# Fitting a helical minibinder to a LytTR domain

How can a helical protein cover a patch of β-strands where greasy and charged side chains lie side by side? Aromatic and aliphatic groups gain from being shielded from water, but polar groups buried along with them need new partners. That is the problem posed by this site on a LytTR family DNA-binding domain-containing protein from Prevotellaceae.

Target sequence: MKQDELLDFGEDSRQSPYVARDGFFVKTDEKWEKVRYDEILWVRAFENGSVMFLTDERSLMVNHRLWRIEEMLQEHKNFVRINRSEIVNLDAVDGFEGNCYYIGKNPLYATGDYRQRMEGVFVKAKQQ

Starting minibinder, 82 residues: SMSKKEQMKVAKALIKKVKKGKPDYKAIKDFIKMILDGDKSAKYEKLGKKILDSNDLPILLALLQQLGRIIERRSDDDDDAQ

Structure prediction before any mutation:
């Protein structure tokens, strides 16, 4: 009679970081700060990091390059990188014409290989 | 030179003008340059030049907000002066 019993519990000691449902932490010059997905309007590459433009006309300079921010946002389909320097929240776009997308008074341009990501992205009322 | 409280007042006034749709680009750039000139590092010299060469309003506003946070953070470090 043979018994195949596993008494090895080594895998149980691992811990995974908590992943918040509503946002993630970004590093500023002084501390890690939480940003919420629903407060991010658009993101701009700047110097060695990025500027996150938030609701209520707030902004946050963060020590992460744009590709890293894009990576943190990849599971949220409302965020689209539209050019080399900018990610937009589709929910924050309140007008567009051609390749120009408006978030408030800010015109943002889909350019280069990124333009096709924005083709047909919005439902439009029918003309005629 | 301006006190930290005066710097905060200027920063808030400049931001208020932007929110009213009446940005004063020259005043914003002059203020940012003044604050950055107090730090003579090569990093801030190069940044100051970039700012003077553009009217990138979202970036200028973000810099104003960043400088305001830095100024506010440092106010308690001077409580033991006098």
């Amino acid at each position: 009679m043979k018994q195949d019993e596993l008494l090895d519990f080594g895998e149980d000691s691992r811990q995974s970081p908590y992943v918040a449902r509503d946002g993630f932490f970004v590093k500023t010059d002084e501390k890690w700060e939480k940003v919420r997905y629903d407060e991010i309007l658009w993101v701009r590459a700047f110097e060695n990091g990025s500027v996150m433009f938030l609701t209520d006309e707030r902004s946050l300079m963060v020590n992460h390059r744009l590709w890293r921010i894009e990576e943190m946002l990849q599971e949220h389909k409302n965020f689209v990188r539209i050019n080399r320097s900018e990610i937009v929240n589709l929910d924050a776009v309140d007008g567009f014409e051609g390749n120009c997308y408006y978030i408030g008074k800010n015109p943002l341009y889909a350019t280069g290989d990124y333009r096709q990501r924005m083709e047909g992205v919005f439902v439009k009322a029918k003309q005629q | 030179s301006m006190s930290k409280k005066e710097q905060m007042k200027v920063a808030k006034a400049l931001i208020k003008k932007v929110k009213k749709g009446k940005p004063d680009y020259k005043a914003i750039k002059d203020f940012i340059k003044m604050i950055l000139d107090g730090d003579k590092s090569a990093k801030y010299e190069k940044l100051g030049k970039k700012i003077l060469d553009s009217n990138d309003l979202p970036i200028l506003l973000a810099l104003l907000q960043q400088l305001g946070r830095i100024i506010e953070r440092r106010s308690d470090d001077d409580d033991d002066a006098q």

Nothing here is measured in a lab: the structures are predicted, and each outcome is a model's judgement of the interface. Each trial makes one substitution in the binder and compares it with the parent, the best design up to that point.

## Helix 4 and the target's strands

Q: What happens when A62L puts a larger hydrophobic side chain on binder helix 4?

A: The modelled interaction gets much weaker. A62 only grazes target V51, F53, S59 and M61, and with leucine the model cannot place the binder reliably. Such light contact may look like spare room, but the space is probably too tight for leucine.

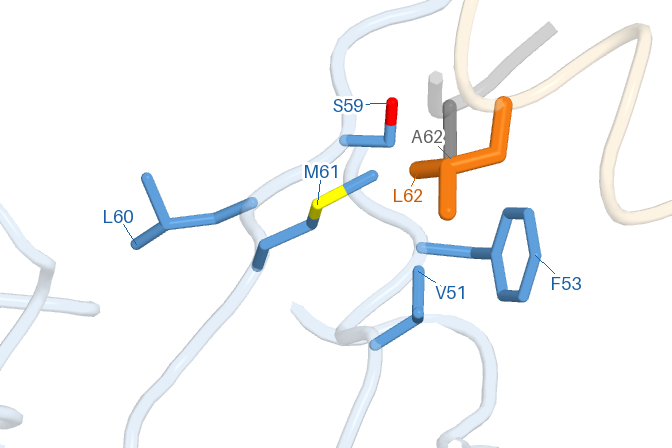
A62L is shown near target V51, F53, S59, L60 and M61, with the old side chain gray, the new one orange and target residues blue. Throughout, dashed lines are the polar contacts of just the one model drawn; some don't hold up in repeat predictions, and the text doesn't count them.

Q: How does Q66N, which shortens an amide side chain on helix 4, fare?

A: The calculation is essentially indifferent. Asparagine keeps glutamine's contact with target M61 and adds a hydrogen bond to S59. Binder R69 gains a salt bridge to target E33, while binder K50 loses its bridge to E47 and binder R73 stops resting against E30. These changes may cancel, and the parent stays.

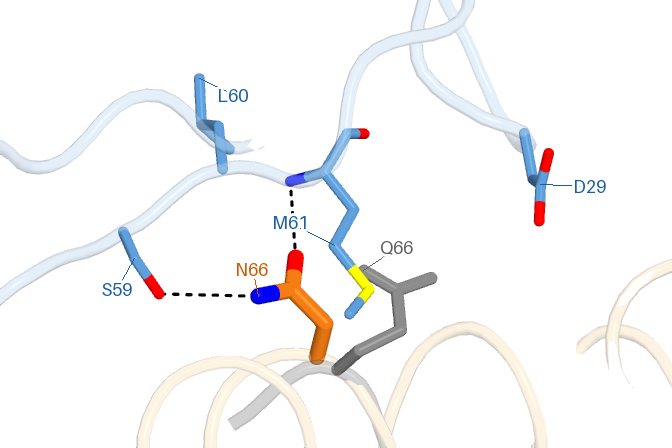
Q66N is shown with target D29, S59, L60 and M61.

## The scaffold and the rim

Q: What does G21E do by placing an acid in a binder loop?

A: Predicted binding hardly changes. Glycine brushes target K105, but glutamate finds no lasting partner despite its complementary charge. A salt bridge between binder R69 and target E33 appears again without evident benefit, and the substitution is not kept.

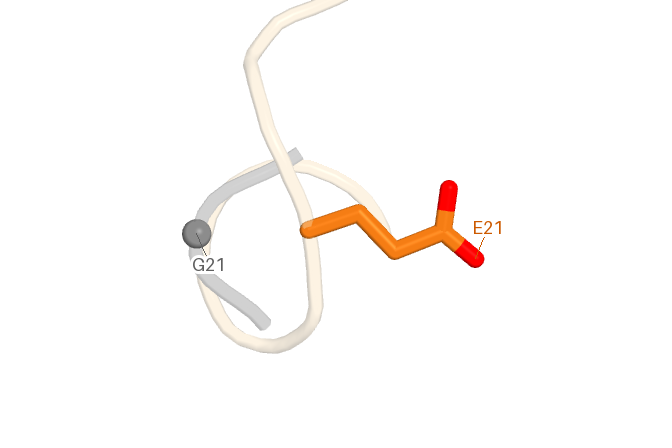
G21E is shown with the old binder laid onto the new pose and no target residue close enough to draw.

Q: Does M34K, which adds a positive charge to helix 2, matter?

A: It performs about as well as the parent in silico and is left behind. Neither methionine nor lysine holds a contact with the target, which plausibly explains the tolerance.

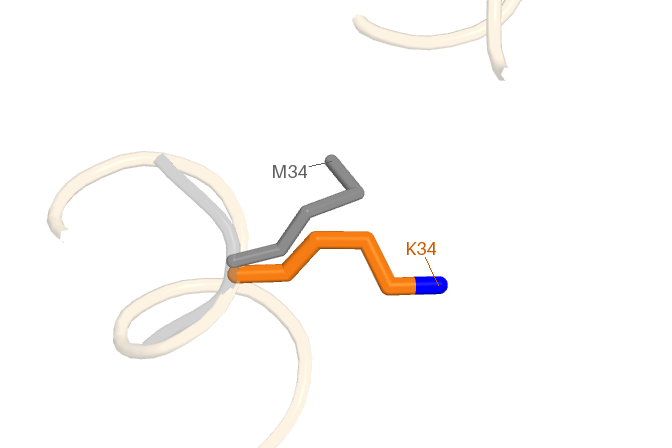
M34K is shown with no target residue close enough to draw.

Q: What follows when R73F trades a charge for an aromatic ring late in helix 4?

A: The substitution is computed to be unfavorable. Arginine lies against target E30 and forms a salt bridge with it, whereas phenylalanine makes no persistent contact. A nonpolar ring presumably offers this acidic loop little.

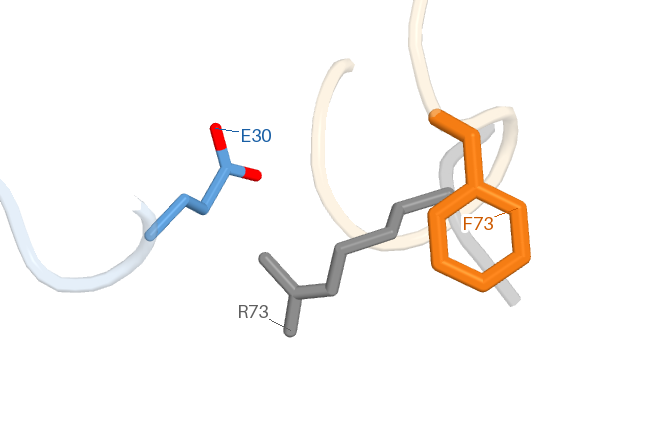
R73F is shown with target E30.

Q: What is the effect of S54T, which adds a methyl group in the loop before helix 4?

A: The design is far more likely to bind, by the model, and becomes the parent. Neither serine nor threonine steadily touches the target, and binder L47 loses contact with target F46 and E47, so the contacts do not explain the gain. The branched threonine might restrict the loop and alter how the neighboring helices sit.

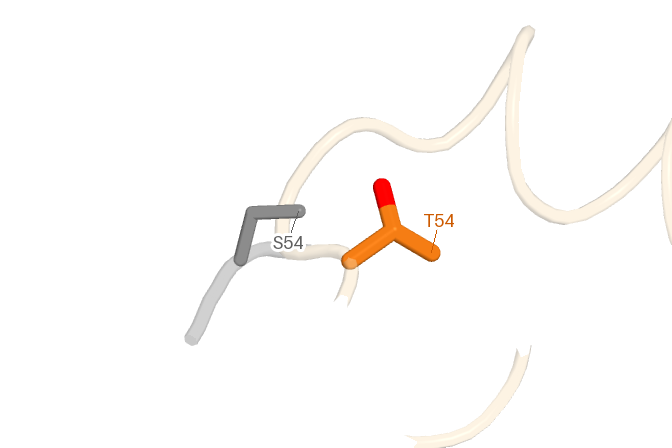
S54T is shown with no target residue near enough to include.

## Along helix 4

Q: How does the model treat A62T, which introduces a branched, hydroxyl-bearing side chain?

A: It underperforms the parent by a wide margin in silico. Alanine now sits against target V51. Threonine keeps that contact, reaches M61 and S59, and hydrogen-bonds to the latter, while binder I59 also meets V51. However, binder Q65 and R69 lose their hydrogen bonds to the target backbone. The added bulk seems to displace bonds worth more than the new contacts.

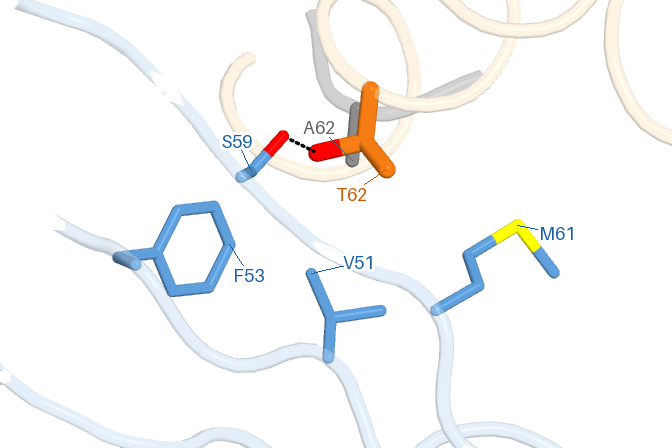
A62T is shown with target V51, F53, S59 and M61.

Q: What comes of R69N, which puts a short amide in place of a long cation?

A: The calculation strongly disfavors it. Arginine hydrogen-bonds to the backbone of target S59, while asparagine has no stable contact. Both can donate hydrogen bonds, so the likely problem is reach, perhaps along with the lost charge.

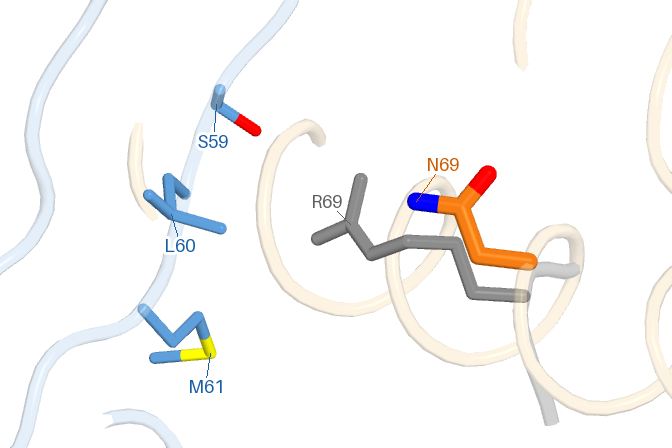
R69N is shown with target S59, L60 and M61.

Q: And A62D, which brings in a small acid?

A: By the model, binding becomes far less likely. Where alanine rests on target V51, the aspartate variant has no dependable bound arrangement. Burying a carboxylate beside hydrophobic side chains would strip away its water, and aspartate is also larger than alanine.

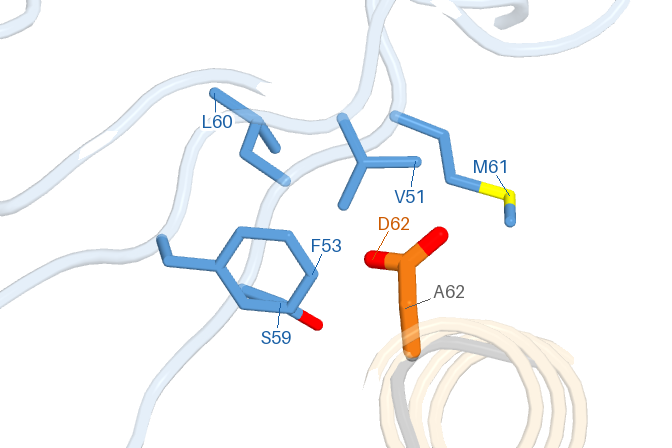
A62D is shown laid onto the earlier design's pose, with target V51, F53, S59, L60 and M61.

Q: L63I exchanges one hydrophobic isomer for another; what is the result?

A: The modelled interaction weakens sharply. Leucine nestles against target F46 and M61, which isoleucine merely skims. Binder K50 also loses its contact and salt bridge with target E47, although binder L47 regains F46. Branching closer to the backbone appears to spoil the fit, even at equal size.

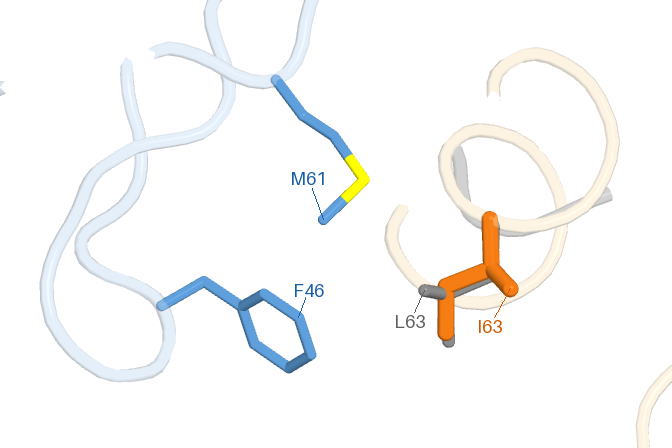
L63I is shown with target F46 and M61.

Q: What happens when Q65Y replaces an amide with a phenol?

A: This is computed to be highly unfavorable. Glutamine hydrogen-bonds to the backbone of target E57 and S59 and to the S59 side chain. Tyrosine leans on E57 and keeps that backbone bond, but loses the bonds to S59. Binder L63 also leaves target F46, and new contacts from binder K43 to target D29 and binder L47 to F46 do not compensate. The amide's arrangement of donor and acceptor probably matches this strand especially well.

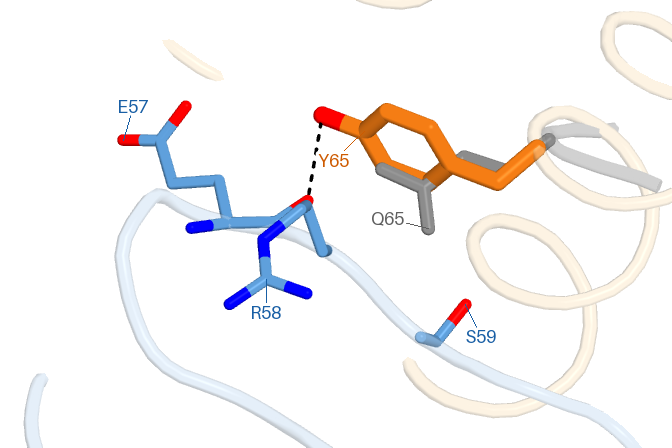
Q65Y is shown with target E57, R58 and S59.

Q: Does L57V, a smaller hydrophobic residue near the start of helix 4, change anything?

A: The prediction stays about level, and the parent is retained. Neither side chain has a lasting target contact, consistent with a position outside the binding face.

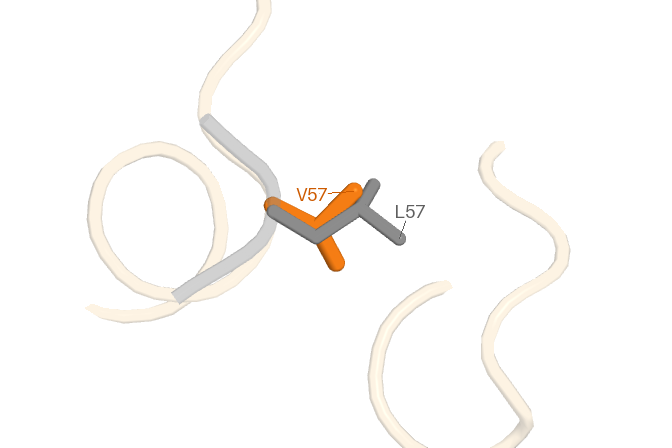
L57V is shown with no target residue close enough to draw.

## Helix 3 and the target's E47 loop

Q: What does K50G do by removing a side chain from helix 3?

A: The variant greatly underperforms in silico. Lysine lies along target E47 and pairs with its charge, and glycine does neither. Binder K43 picks up target D29 and binder L47 returns to F46, without rescuing the design. Glycine may also loosen the helix.

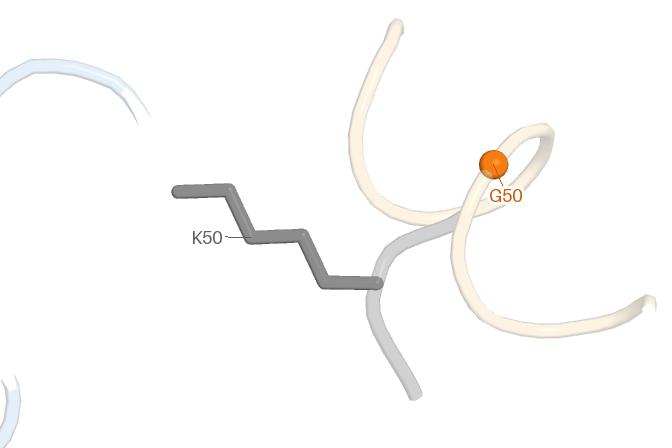
K50G is shown with the old binder laid onto the new pose and no target residue near enough to include.

Q: How does K50H, with an imidazole ring at the same position, compare with the parent?

A: It is heavily disfavored by the calculation. Histidine hydrogen-bonds to target E47 and, along with binder L47, contacts F46, but the salt bridge is gone. Histidine is shorter than lysine and mostly neutral. Because Q66N loses the same bridge without penalty, lysine's length and packing may matter alongside its charge.

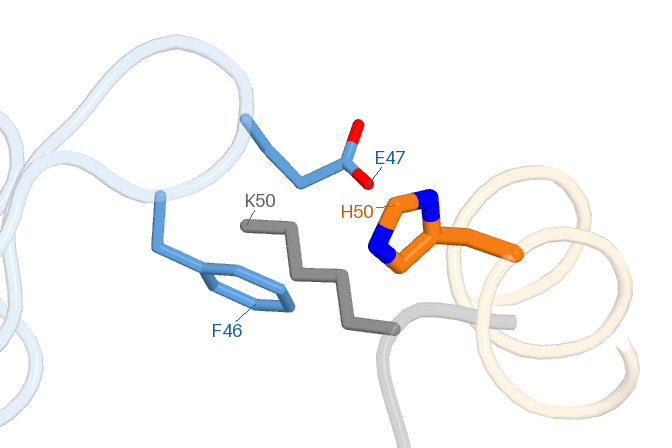
K50H is shown with target F46 and E47, the old binder laid onto the new pose.

## Around the target's E57 and neighboring strands

Q: What is the outcome of Q65V, which puts a short nonpolar side chain on helix 4?

A: The model finds it much less likely to bind. Valine's side chain cannot reproduce glutamine's hydrogen bonds to target E57 and S59, and no convincing complex emerges. Together with Q65Y, this suggests that the amide anchors the helix.

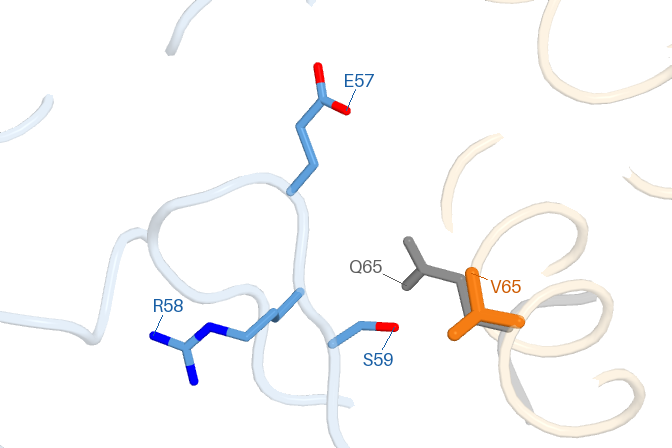
Q65V is shown with target E57, R58 and S59.

Q: How does K19L, which removes a charge from helix 1, fare?

A: The modelled interaction gets stronger, and K19L joins S54T in the parent. Lysine touches target E57 and forms a salt bridge with it, while leucine keeps only the packing. One possible reason is that this ion pair barely repays the cost of shedding water and immobilizing lysine, whereas leucine makes the contact more cheaply.

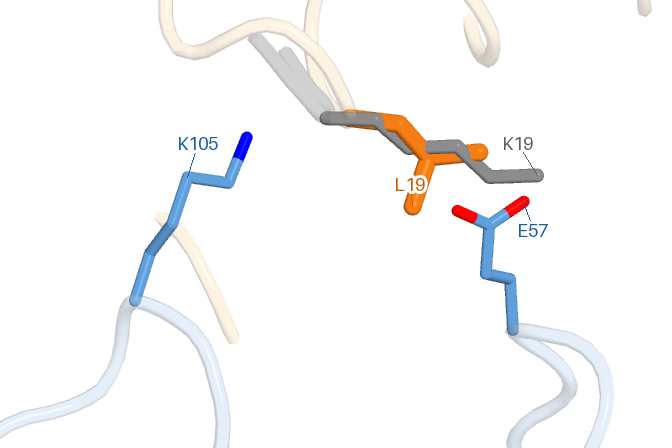
K19L is shown with target E57 and K105.

Q: What happens when A62G takes a methyl group off helix 4?

A: The calculation disfavors it. Alanine fits against target V51, while glycine has only glancing contact with V51, S59 and M61. Lost packing and a more flexible helix could both contribute. Since leucine, threonine and aspartate also underperform, the space appears to suit a methyl group.

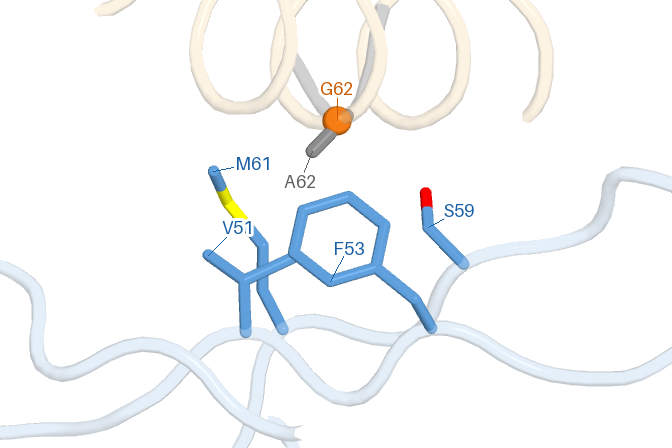
A62G is shown with target V51, F53, S59 and M61.

## The whole interface

The best design is K19L/S54T, which far outperforms the starting binder in silico and has a confidently predicted interface.

Final sequence: SMSKKEQMKVAKALIKKVLKGKPDYKAIKDFIKMILDGDKSAKYEKLGKKILDTNDLPILLALLQQLGRIIERRSDDDDDAQ

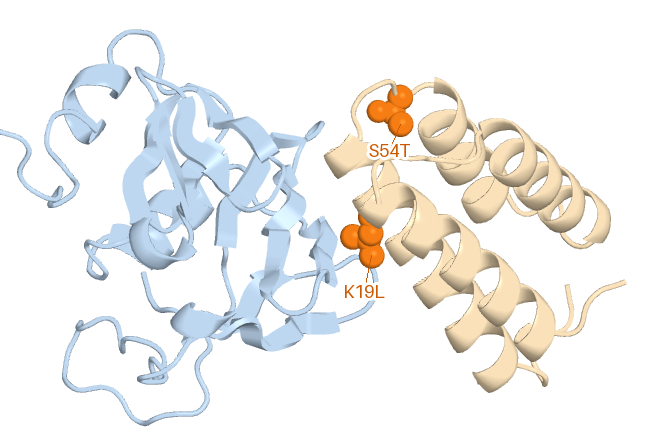
The final complex is shown with the target pale blue, the binder pale orange and the side chains changed by K19L/S54T as orange spheres.

The predictions favor a binder whose helix 4 lies closely over the target's strands. In the hydrophobic center, they favor alanine at binder position 62, against target V51, and leucine at 63, against F46 and M61. Binder P58 on target W42 and F53, I59 on F46, and the salt bridge from binder D56 to target R44 extend the interface, though none is tested by substitution.

Beside that center, the model prefers polar side chains with enough reach: binder Q65 and R69 for the target backbone around S59, K50 for target E47, and R73 for target E30. Binder position 66 accepts either amide. At the margins, leucine is favored over lysine at 19 and threonine over serine at 54.

The predictions argue against adding bulk or charge at binder position 62 or removing its methyl, against isoleucine at 63, against giving up the amide at 65, and against replacing the long basic side chains at 50, 69 and 73 with neutral ones.